The target is a YbjN domain-containing protein from Cytophagales, possibly just one domain of it. The binding site lies mostly on beta strands and an adjoining loop, mixing hydrophobic and charged side chains.

Target sequence: MEVKNLKSYFEKVATDLEGNYTDFSDDTIIITLPVGDGRFHSVKGIIDEKKHGHMVVFTASVCRLHEYPNIDYKKLLEHNYDYGYAKITITDEDYLEVMAAIKYDLCTPEEMKFMIEEISHVADVLEKEITGQDNF

The binder is a nanobody, starting from: QVQLQESGGGLVQSGGSLRLSCAASRNLDDFFMMGWYRQAPGNQRELVASIFRGGGTNYVDSVKGRFTISRDIAENTVYLQMNSLNPEDTAVYYCKGDIVLRSGIADYWGKGTQVTVSS

Backbone model:
């Protein structure tokens, strides 16, 4: 029985948000969401059994770090104070990202929807500000 | 490194058709999603059509029924068949491909191809 239906939760959330669901691999899904004005943002979901126990992790990519050397990281860290789940971070893959995570056993469709909506919104705002030359 | 190269743009009369091609330097199955975007002068770049690795497609309302996105995995090429063109379709058309990274998702863009629809 239990695959825990987590992928069905992802698919339901994608439908509820009028997005597209891609079953990429056993532990990875992608939800591609409209974020207004013909724009879309992809959110990657990972079921992670190694780091910090059994987690569900969502990420939304903002931009390549090397393309925008003048990012004010202090201000981004200050913004993290204002979010419920979202955290703005950088990766060793040259990306500015917005991430959220929850324990696997606590990941309901409602929590999943809130996390995906929050990180996709934050990522869209940051992308517009950084790549559209709207400065912080 | 991923390279995307568009071709097939040009000048066409209203009501005409064009087929755009986007050749990828990698297997198309490496992308979870590929798509066509367009940008008219003075406007933001907007999605036109996308195709997902599983075969699902998505279209903006203004092209629905007129444009068809497709792919040829053997040729590593994504196509945009554009029918019933009108002057409002005039733009630079860009191919985009998205690849899953360990943490996030990387996007790659072509350089674009001009489509001009005369009245």
């Amino acid at each position: 029985m239990e695959v825990k239906n987590l992928k069905s939760y992802f698919e339901k959330v994608a439908t509820d948000l009028e997005g597209n669901y891609t079953d990429f691999s056993d532990d990875t899904i992608i939800i591609t969401l409209p974020v207004g004005d013909g724009r879309f943002h992809s959110v990657k979901g990972i079921i992670d059994e190694k780091k910090h126990g059994h987690m569900v992790v969502f990420t939304a990519s903002v931009c390549r770090l090397h393309e925008y050397p003048n990012i004010d990281y202090k201000k981004l860290l200050e913004h993290n104070y204002d979010y419920g789940y979202a955290k703005i971070t950088i990766t060793d893959e040259d990306y500015l990202e917005v991430m959220a995570a929850i324990k696997y056993d606590l990941c309901t469709p409602e929590e999943m929807k809130f996390m995906i909506e929050e990180i996709s919104h934050v990522a869209d705002v940051l992308e517009k500000e950084i790549t559209g030359q709207d400065n912080f | 490194q991923v390279q995307l190269q568009e071709s097939g743009g040009g000048l066409v009369q209203s009501g005409g058709s064009l087929r755009l091609s986007c050749a990828a330097s990698r297997n198309l199955d490496d992308f979870f999603m590929m798509g066509w975007y367009r940008q008219a002068p003075g406007n933001q770049r907007e999605l036109v059509a996308s195709i997902f690795r599983g075969g699902g497609t998505n279209y903006v309302d203004s092209v629905k029924g007129r444009f068809t996105i497709s792919r040829d995995i053997a040729e590593n090429t994504v196509y945009l068949q554009m029918n019933s063109l009108n002057p409002e379709d005039t733009a630079v058309y860009y191919c985009k491909g998205d690849i899953v990274l360990r943490s996030g998702i990387a996007d790659y863009w072509g350089k674009g191809t001009q489509v001009t629809v005369s009245s």

Structures and effects on binding are all computed, not measured. Numbering runs sequentially along each chain, without an antibody scheme. Changes always name binder residues, and each candidate is built on and compared with the reference, the best design so far.

## Candidate 1

Binder F52, in CDR2, rests against target N20 and T32, while D107, in CDR3, forms a salt bridge and backbone hydrogen bond with target R64. Will F52S + D107N strengthen binding?

Result: No, predicted binding is far weaker, with no reliable pose. Losing the ring, the charge or both could be responsible.

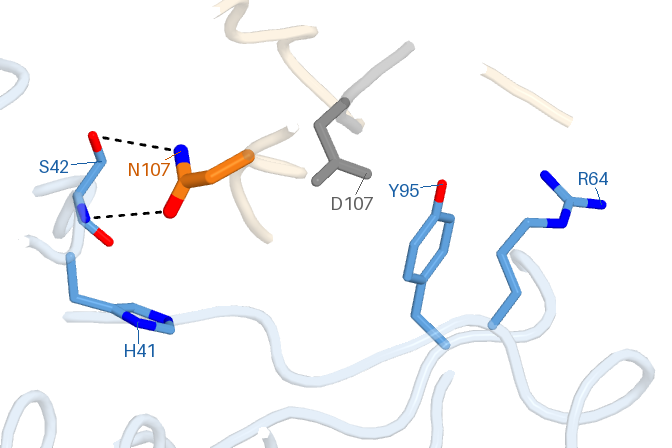
D107N near target R64 and Y95, with the old side chain gray, the new one orange and the target blue. These views use one predicted model apiece and draw its polar contacts as dashes; the text follows the consensus of the predictions, so the two can differ.

## Candidate 2

In CDR2, R53 lies against target F24. Does R53Y make a better binder?

Result: Yes, it is predicted to, and becomes the reference. Tyrosine keeps F24 and adds target T22, although binder V100 loses target I30. A flat ring probably covers this strand surface better than flexible arginine.

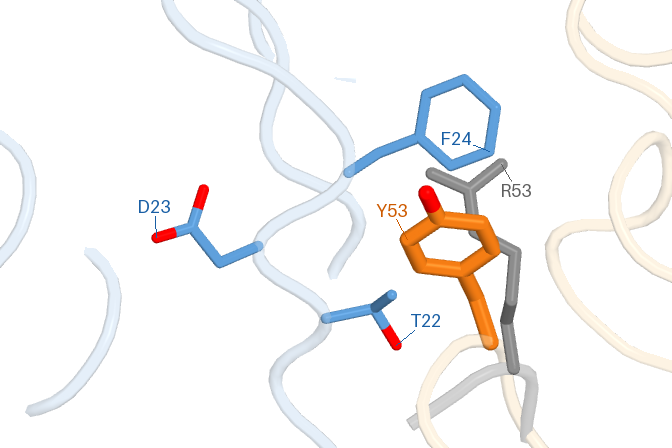
R53Y beside target T22, D23 and F24.

## Candidate 3

Y53 covers target T22 and F24; I105, in CDR3, touches target I30 and K44 and hydrogen-bonds to S61 through backbone. Would Y53I + I105W improve our hit?

Result: No, a large predicted setback, without a dependable pose. Tryptophan may be too bulky here, or the ring at 53 may be missed.

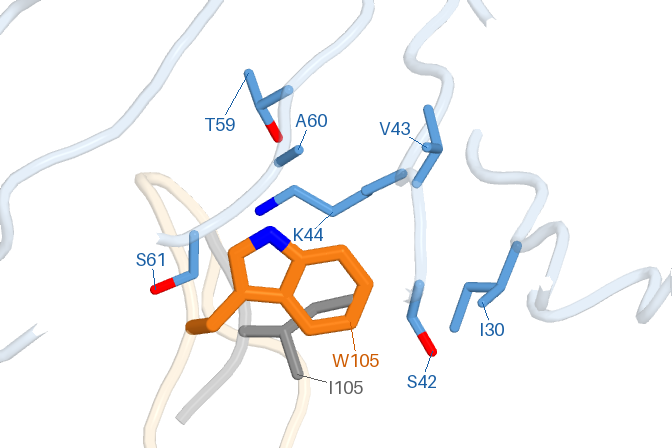
I105W among target I30, S42, K44 and S61.

## Candidate 4

N58, in CDR2, grazes target F40. L101, in CDR3, contacts target E93 and Y95 and makes a backbone bond to K44. Will N58D + L101V engage the target more strongly?

Result: No, less strongly in the prediction. D58 finds no lasting partner, and V101 keeps only the backbone bond. Nearby CDR3 residues gain packing but lose hydrogen bonds. Valine may be too short, though aspartate could contribute to the loss.

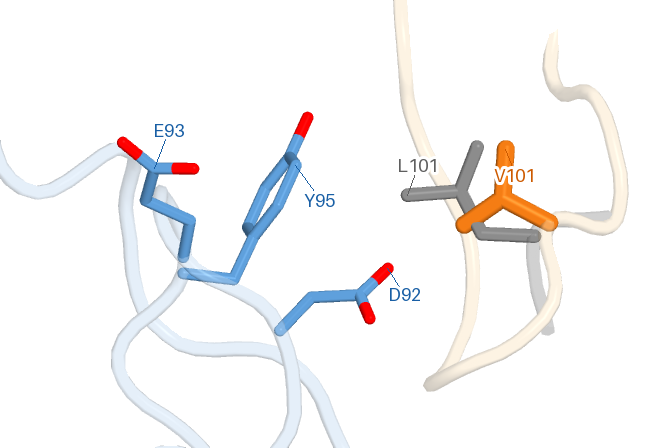
L101V near target D92, E93 and Y95.

## Candidate 5

V100, in CDR3, sits against target F24. Does V100I make a better binder?

Result: No, a far worse one by prediction, and its placement is uncertain. One extra carbon is enough, suggesting little spare room, though no contacts confirm this.

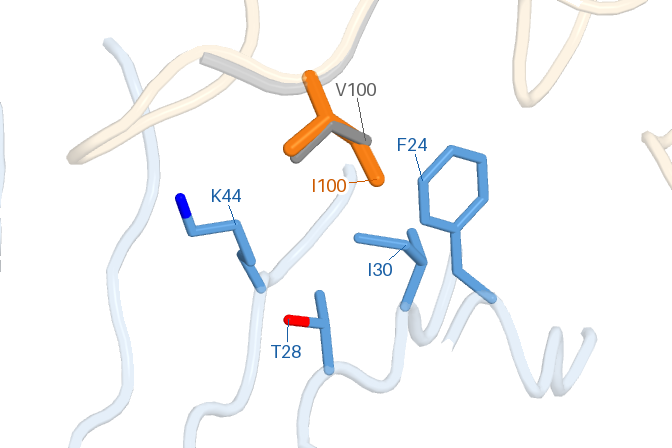
V100I near target F24, I30 and K44.

## Candidate 6

S103, in CDR3, hydrogen-bonds to target E97 and, through backbone, to K44, T59 and E93. D107 bonds with target R64 and Y95. Would S103G + D107E be an improvement?

Result: No, a predicted setback. G103 loses K44 and E97, while E107 retains only the backbone bond to R64. Glycine may loosen the loop, and the longer acid may misplace its charge.

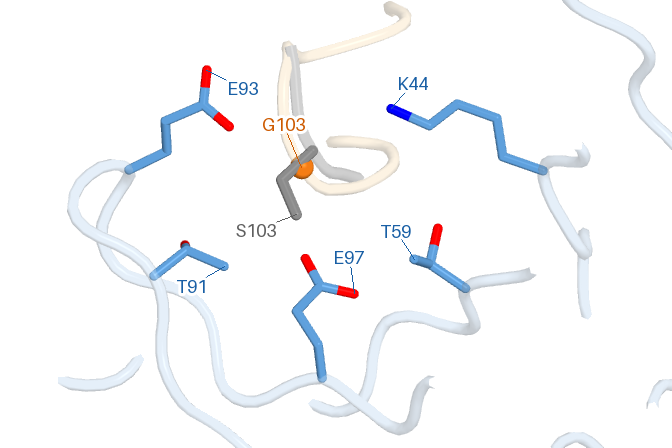
S103G near target K44, T59, E93 and E97.

## Candidate 7

V100 touches target F24, and S103 bonds with target K44, T59, E93 and E97. Will V100L + S103Q tighten binding?

Result: No, predicted binding is much weaker, with no trustworthy pose. Crowding at 100 would fit candidate 5, but glutamine's role is not isolated.

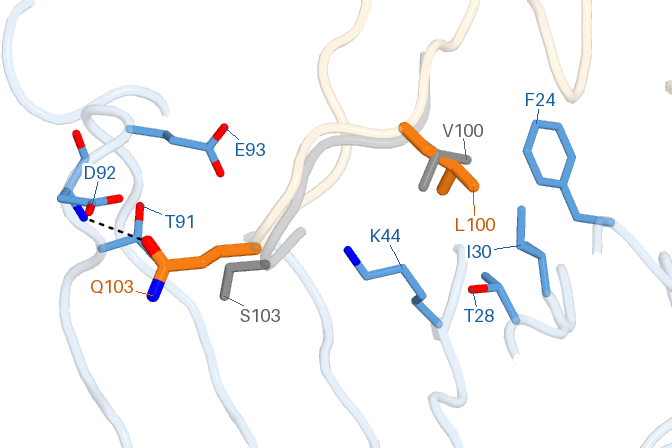
V100L + S103Q near target F24, I30, K44 and E93.

## Candidate 8

F32, in CDR1, contacts target F24, I30 and S42; Y108, in CDR3, brushes target R64. Does F32L + Y108W make a better binder?

Result: No, it is predicted to be far worse and cannot be placed reliably. Leucine may underfill the hydrophobic patch, or tryptophan may disturb CDR3.

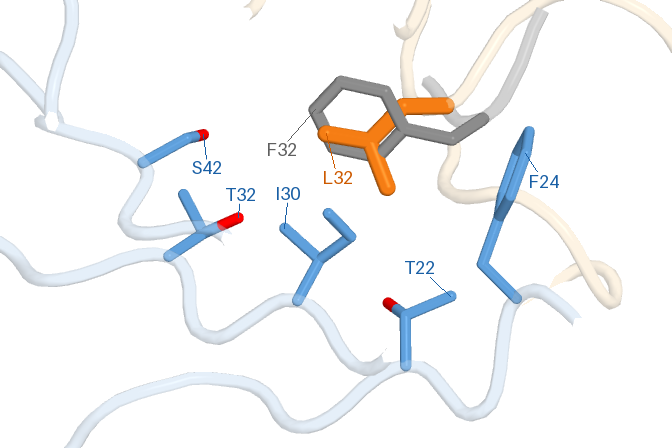
F32L near target F24, I30 and S42.

## Candidate 9

N58 only skims target F40, while D107 salt-bridges to target R64 and hydrogen-bonds to R64 and Y95. Would N58Y + D107W improve our hit?

Result: Yes, a predicted improvement, and the new reference. Y58 settles against F40, as does binder F52. W107 covers target S61, V62 and C63 and keeps the backbone bond to R64. Added aromatic packing apparently outweighs the lost salt bridge.

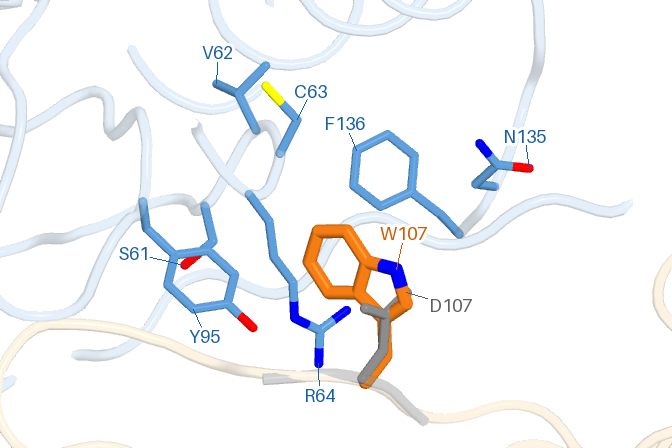
D107W beside target S61, V62, C63 and R64.

## Candidate 10

I105 now touches target S42 and K44, with a backbone bond to S61. Will I105L engage the target more strongly?

Result: Yes, more strongly in the prediction, so it is carried forward. Leucine preserves those contacts and adds target V43. Branching farther from the backbone probably fits this strand better.

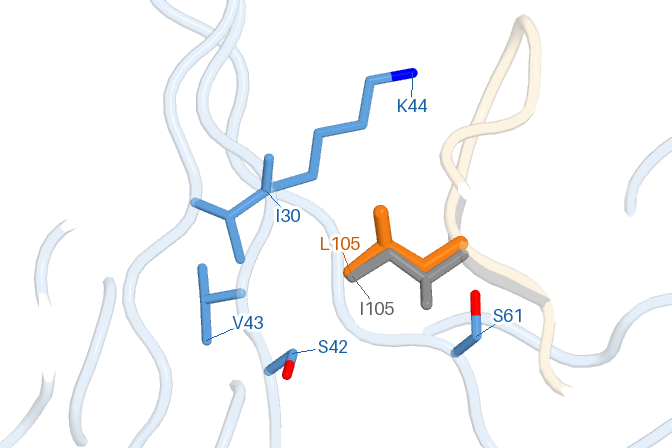
I105L beside target S42, V43 and K44.

## Candidate 11

Y58 leans on target F40. Does Y58P make a better binder?

Result: No, predicted binding is about the same, and tyrosine stays. Proline makes no lasting contact, and binder M33 and F52 also lose F40. That packing seems dispensable, hinting that W107 drove candidate 9's gain.

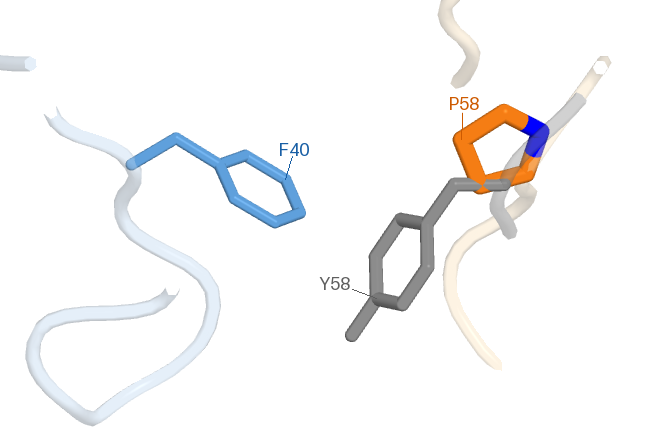
Y58P near target F40.

## Candidate 12

D30, in CDR1, grazes target F24, and S103 hydrogen-bonds to target T59 and E93. Would D30N + S103K be an improvement?

Result: No, a lateral move in the prediction, and it is not kept. N30 remains peripheral. K103 lies along target T91 and E93 and salt-bridges to D92, but loses T59, so gains and losses may cancel.

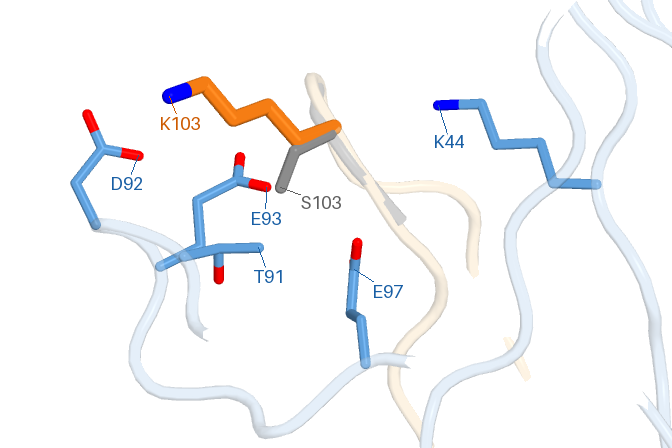
S103K near target T91, D92 and E93.

## Candidate 13

S103 still bonds with target T59 and E93. Will S103H strengthen binding?

Result: No, predicted strength is about equal, so serine stays. Histidine keeps the backbone bonds and rests against target T91 and E93. There is apparently room for a ring, but these added contacts bring no clear benefit.

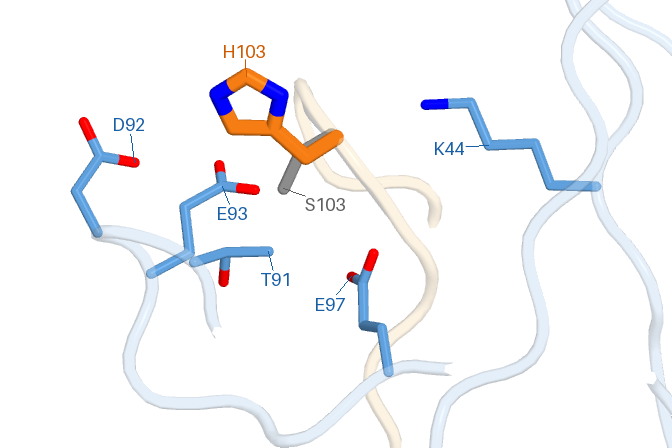
S103H near target T91, D92 and E93.

## Candidate 14

F52 contacts target N20, T32 and F40, while S103 bonds with target T59 and E93. Does F52Y + S103Y make a better binder?

Result: Yes, it is predicted to, and both changes enter the reference. Y52 keeps N20 and T32 but loses F40. Y103 lies against target T91 and E93 and adds a backbone bond to K44. Binder G104 and W107 gain backbone bonds, while R102 loses its salt bridge to target D92. CDR3 may be better seated, but neither change can be credited alone.

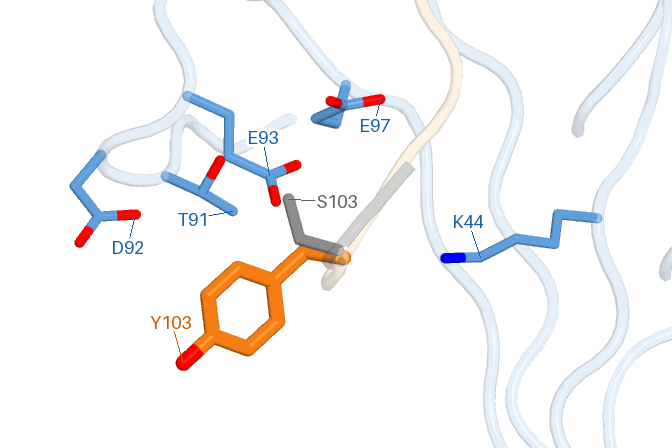
S103Y near target K44, T91 and E93.

## Candidate 15

L101 touches target E93 and Y95, and Y108 now rests on target R64. Would L101M + Y108S improve our hit?

Result: No, a predicted setback. M101 loses Y95, S108 has no steady partner, and binder W107 loses its backbone bond to R64. Weaker contact around Y95 and R64 probably outweighs R102's regained salt bridge.

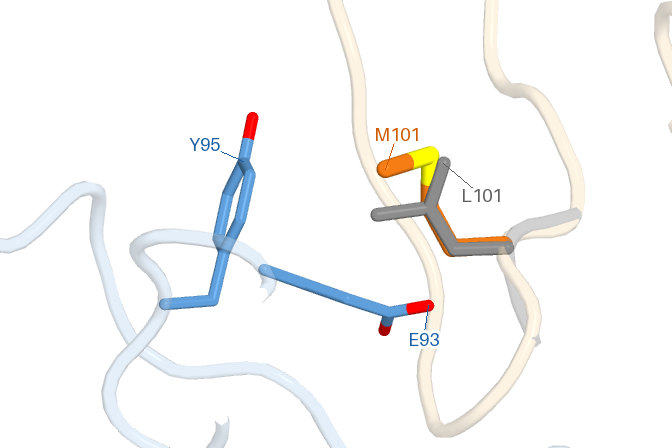
L101M near target E93 and Y95.

## Candidate 16

Y58 touches target F40; W107 covers target S61, V62, C63 and Y95, with backbone bonds to R64 and Y95. Will Y58N + W107D engage the target more strongly?

Result: No, less strongly in the prediction. N58 loses F40, and D107 restores the R64 salt bridge but gives up the packing, while binder Y108 loses R64. Given candidate 11, tryptophan is probably the greater loss.

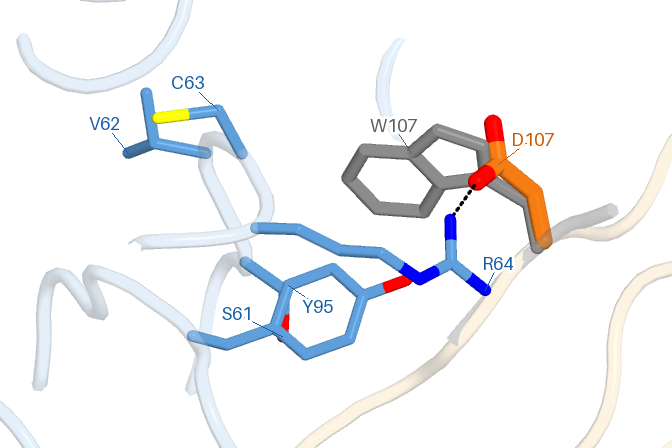
W107D near target S61, V62, C63 and R64.

## What the target favors

Candidate 14 is the best overall, carrying F52Y + R53Y + N58Y + S103Y + I105L + D107W. Its modelled interface is confident, and its predicted binding is far better than the starting design's.

Final sequence: QVQLQESGGGLVQSGGSLRLSCAASRNLDDFFMMGWYRQAPGNQRELVASIYYGGGTYYVDSVKGRFTISRDIAENTVYLQMNSLNPEDTAVYYCKGDIVLRYGLAWYWGKGTQVTVSS

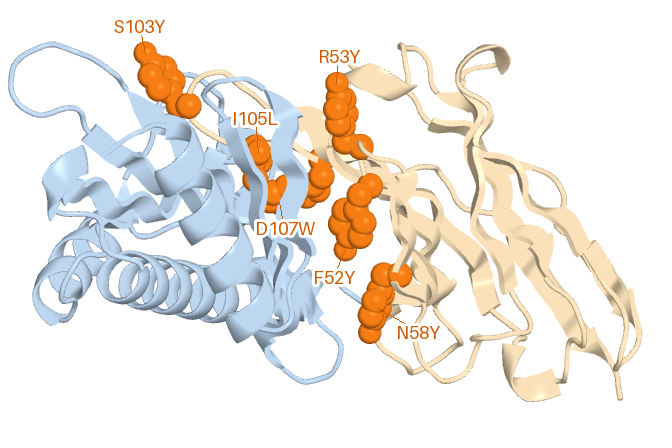
The final complex, with the target pale blue, the binder pale orange and changed side chains as orange spheres.

The predictions favor a CDR3 anchored by backbone hydrogen bonds to target K44, T59, S61, R64, E93 and Y95. Its side chains should fit closely: valine at 100 against target F24, leucine at 101 against Y95, leucine at 105 along S42 and K44, and tryptophan at 107 over S61 to C63.

Around that loop they favor aromatics, most clearly tyrosine at 53 over target T22 and F24. Binder F32, Y52, Y103 and Y108 are worth keeping, though their individual contributions are unresolved. Positions 58 and 103 tolerate some variety.

The predictions argue against enlarging V100 or trading broad packing for a salt bridge. With less certainty, because the changes came in pairs, they also discourage tryptophan at 105, replacing L101, and removing the rings at 32, 52, 53 or 108.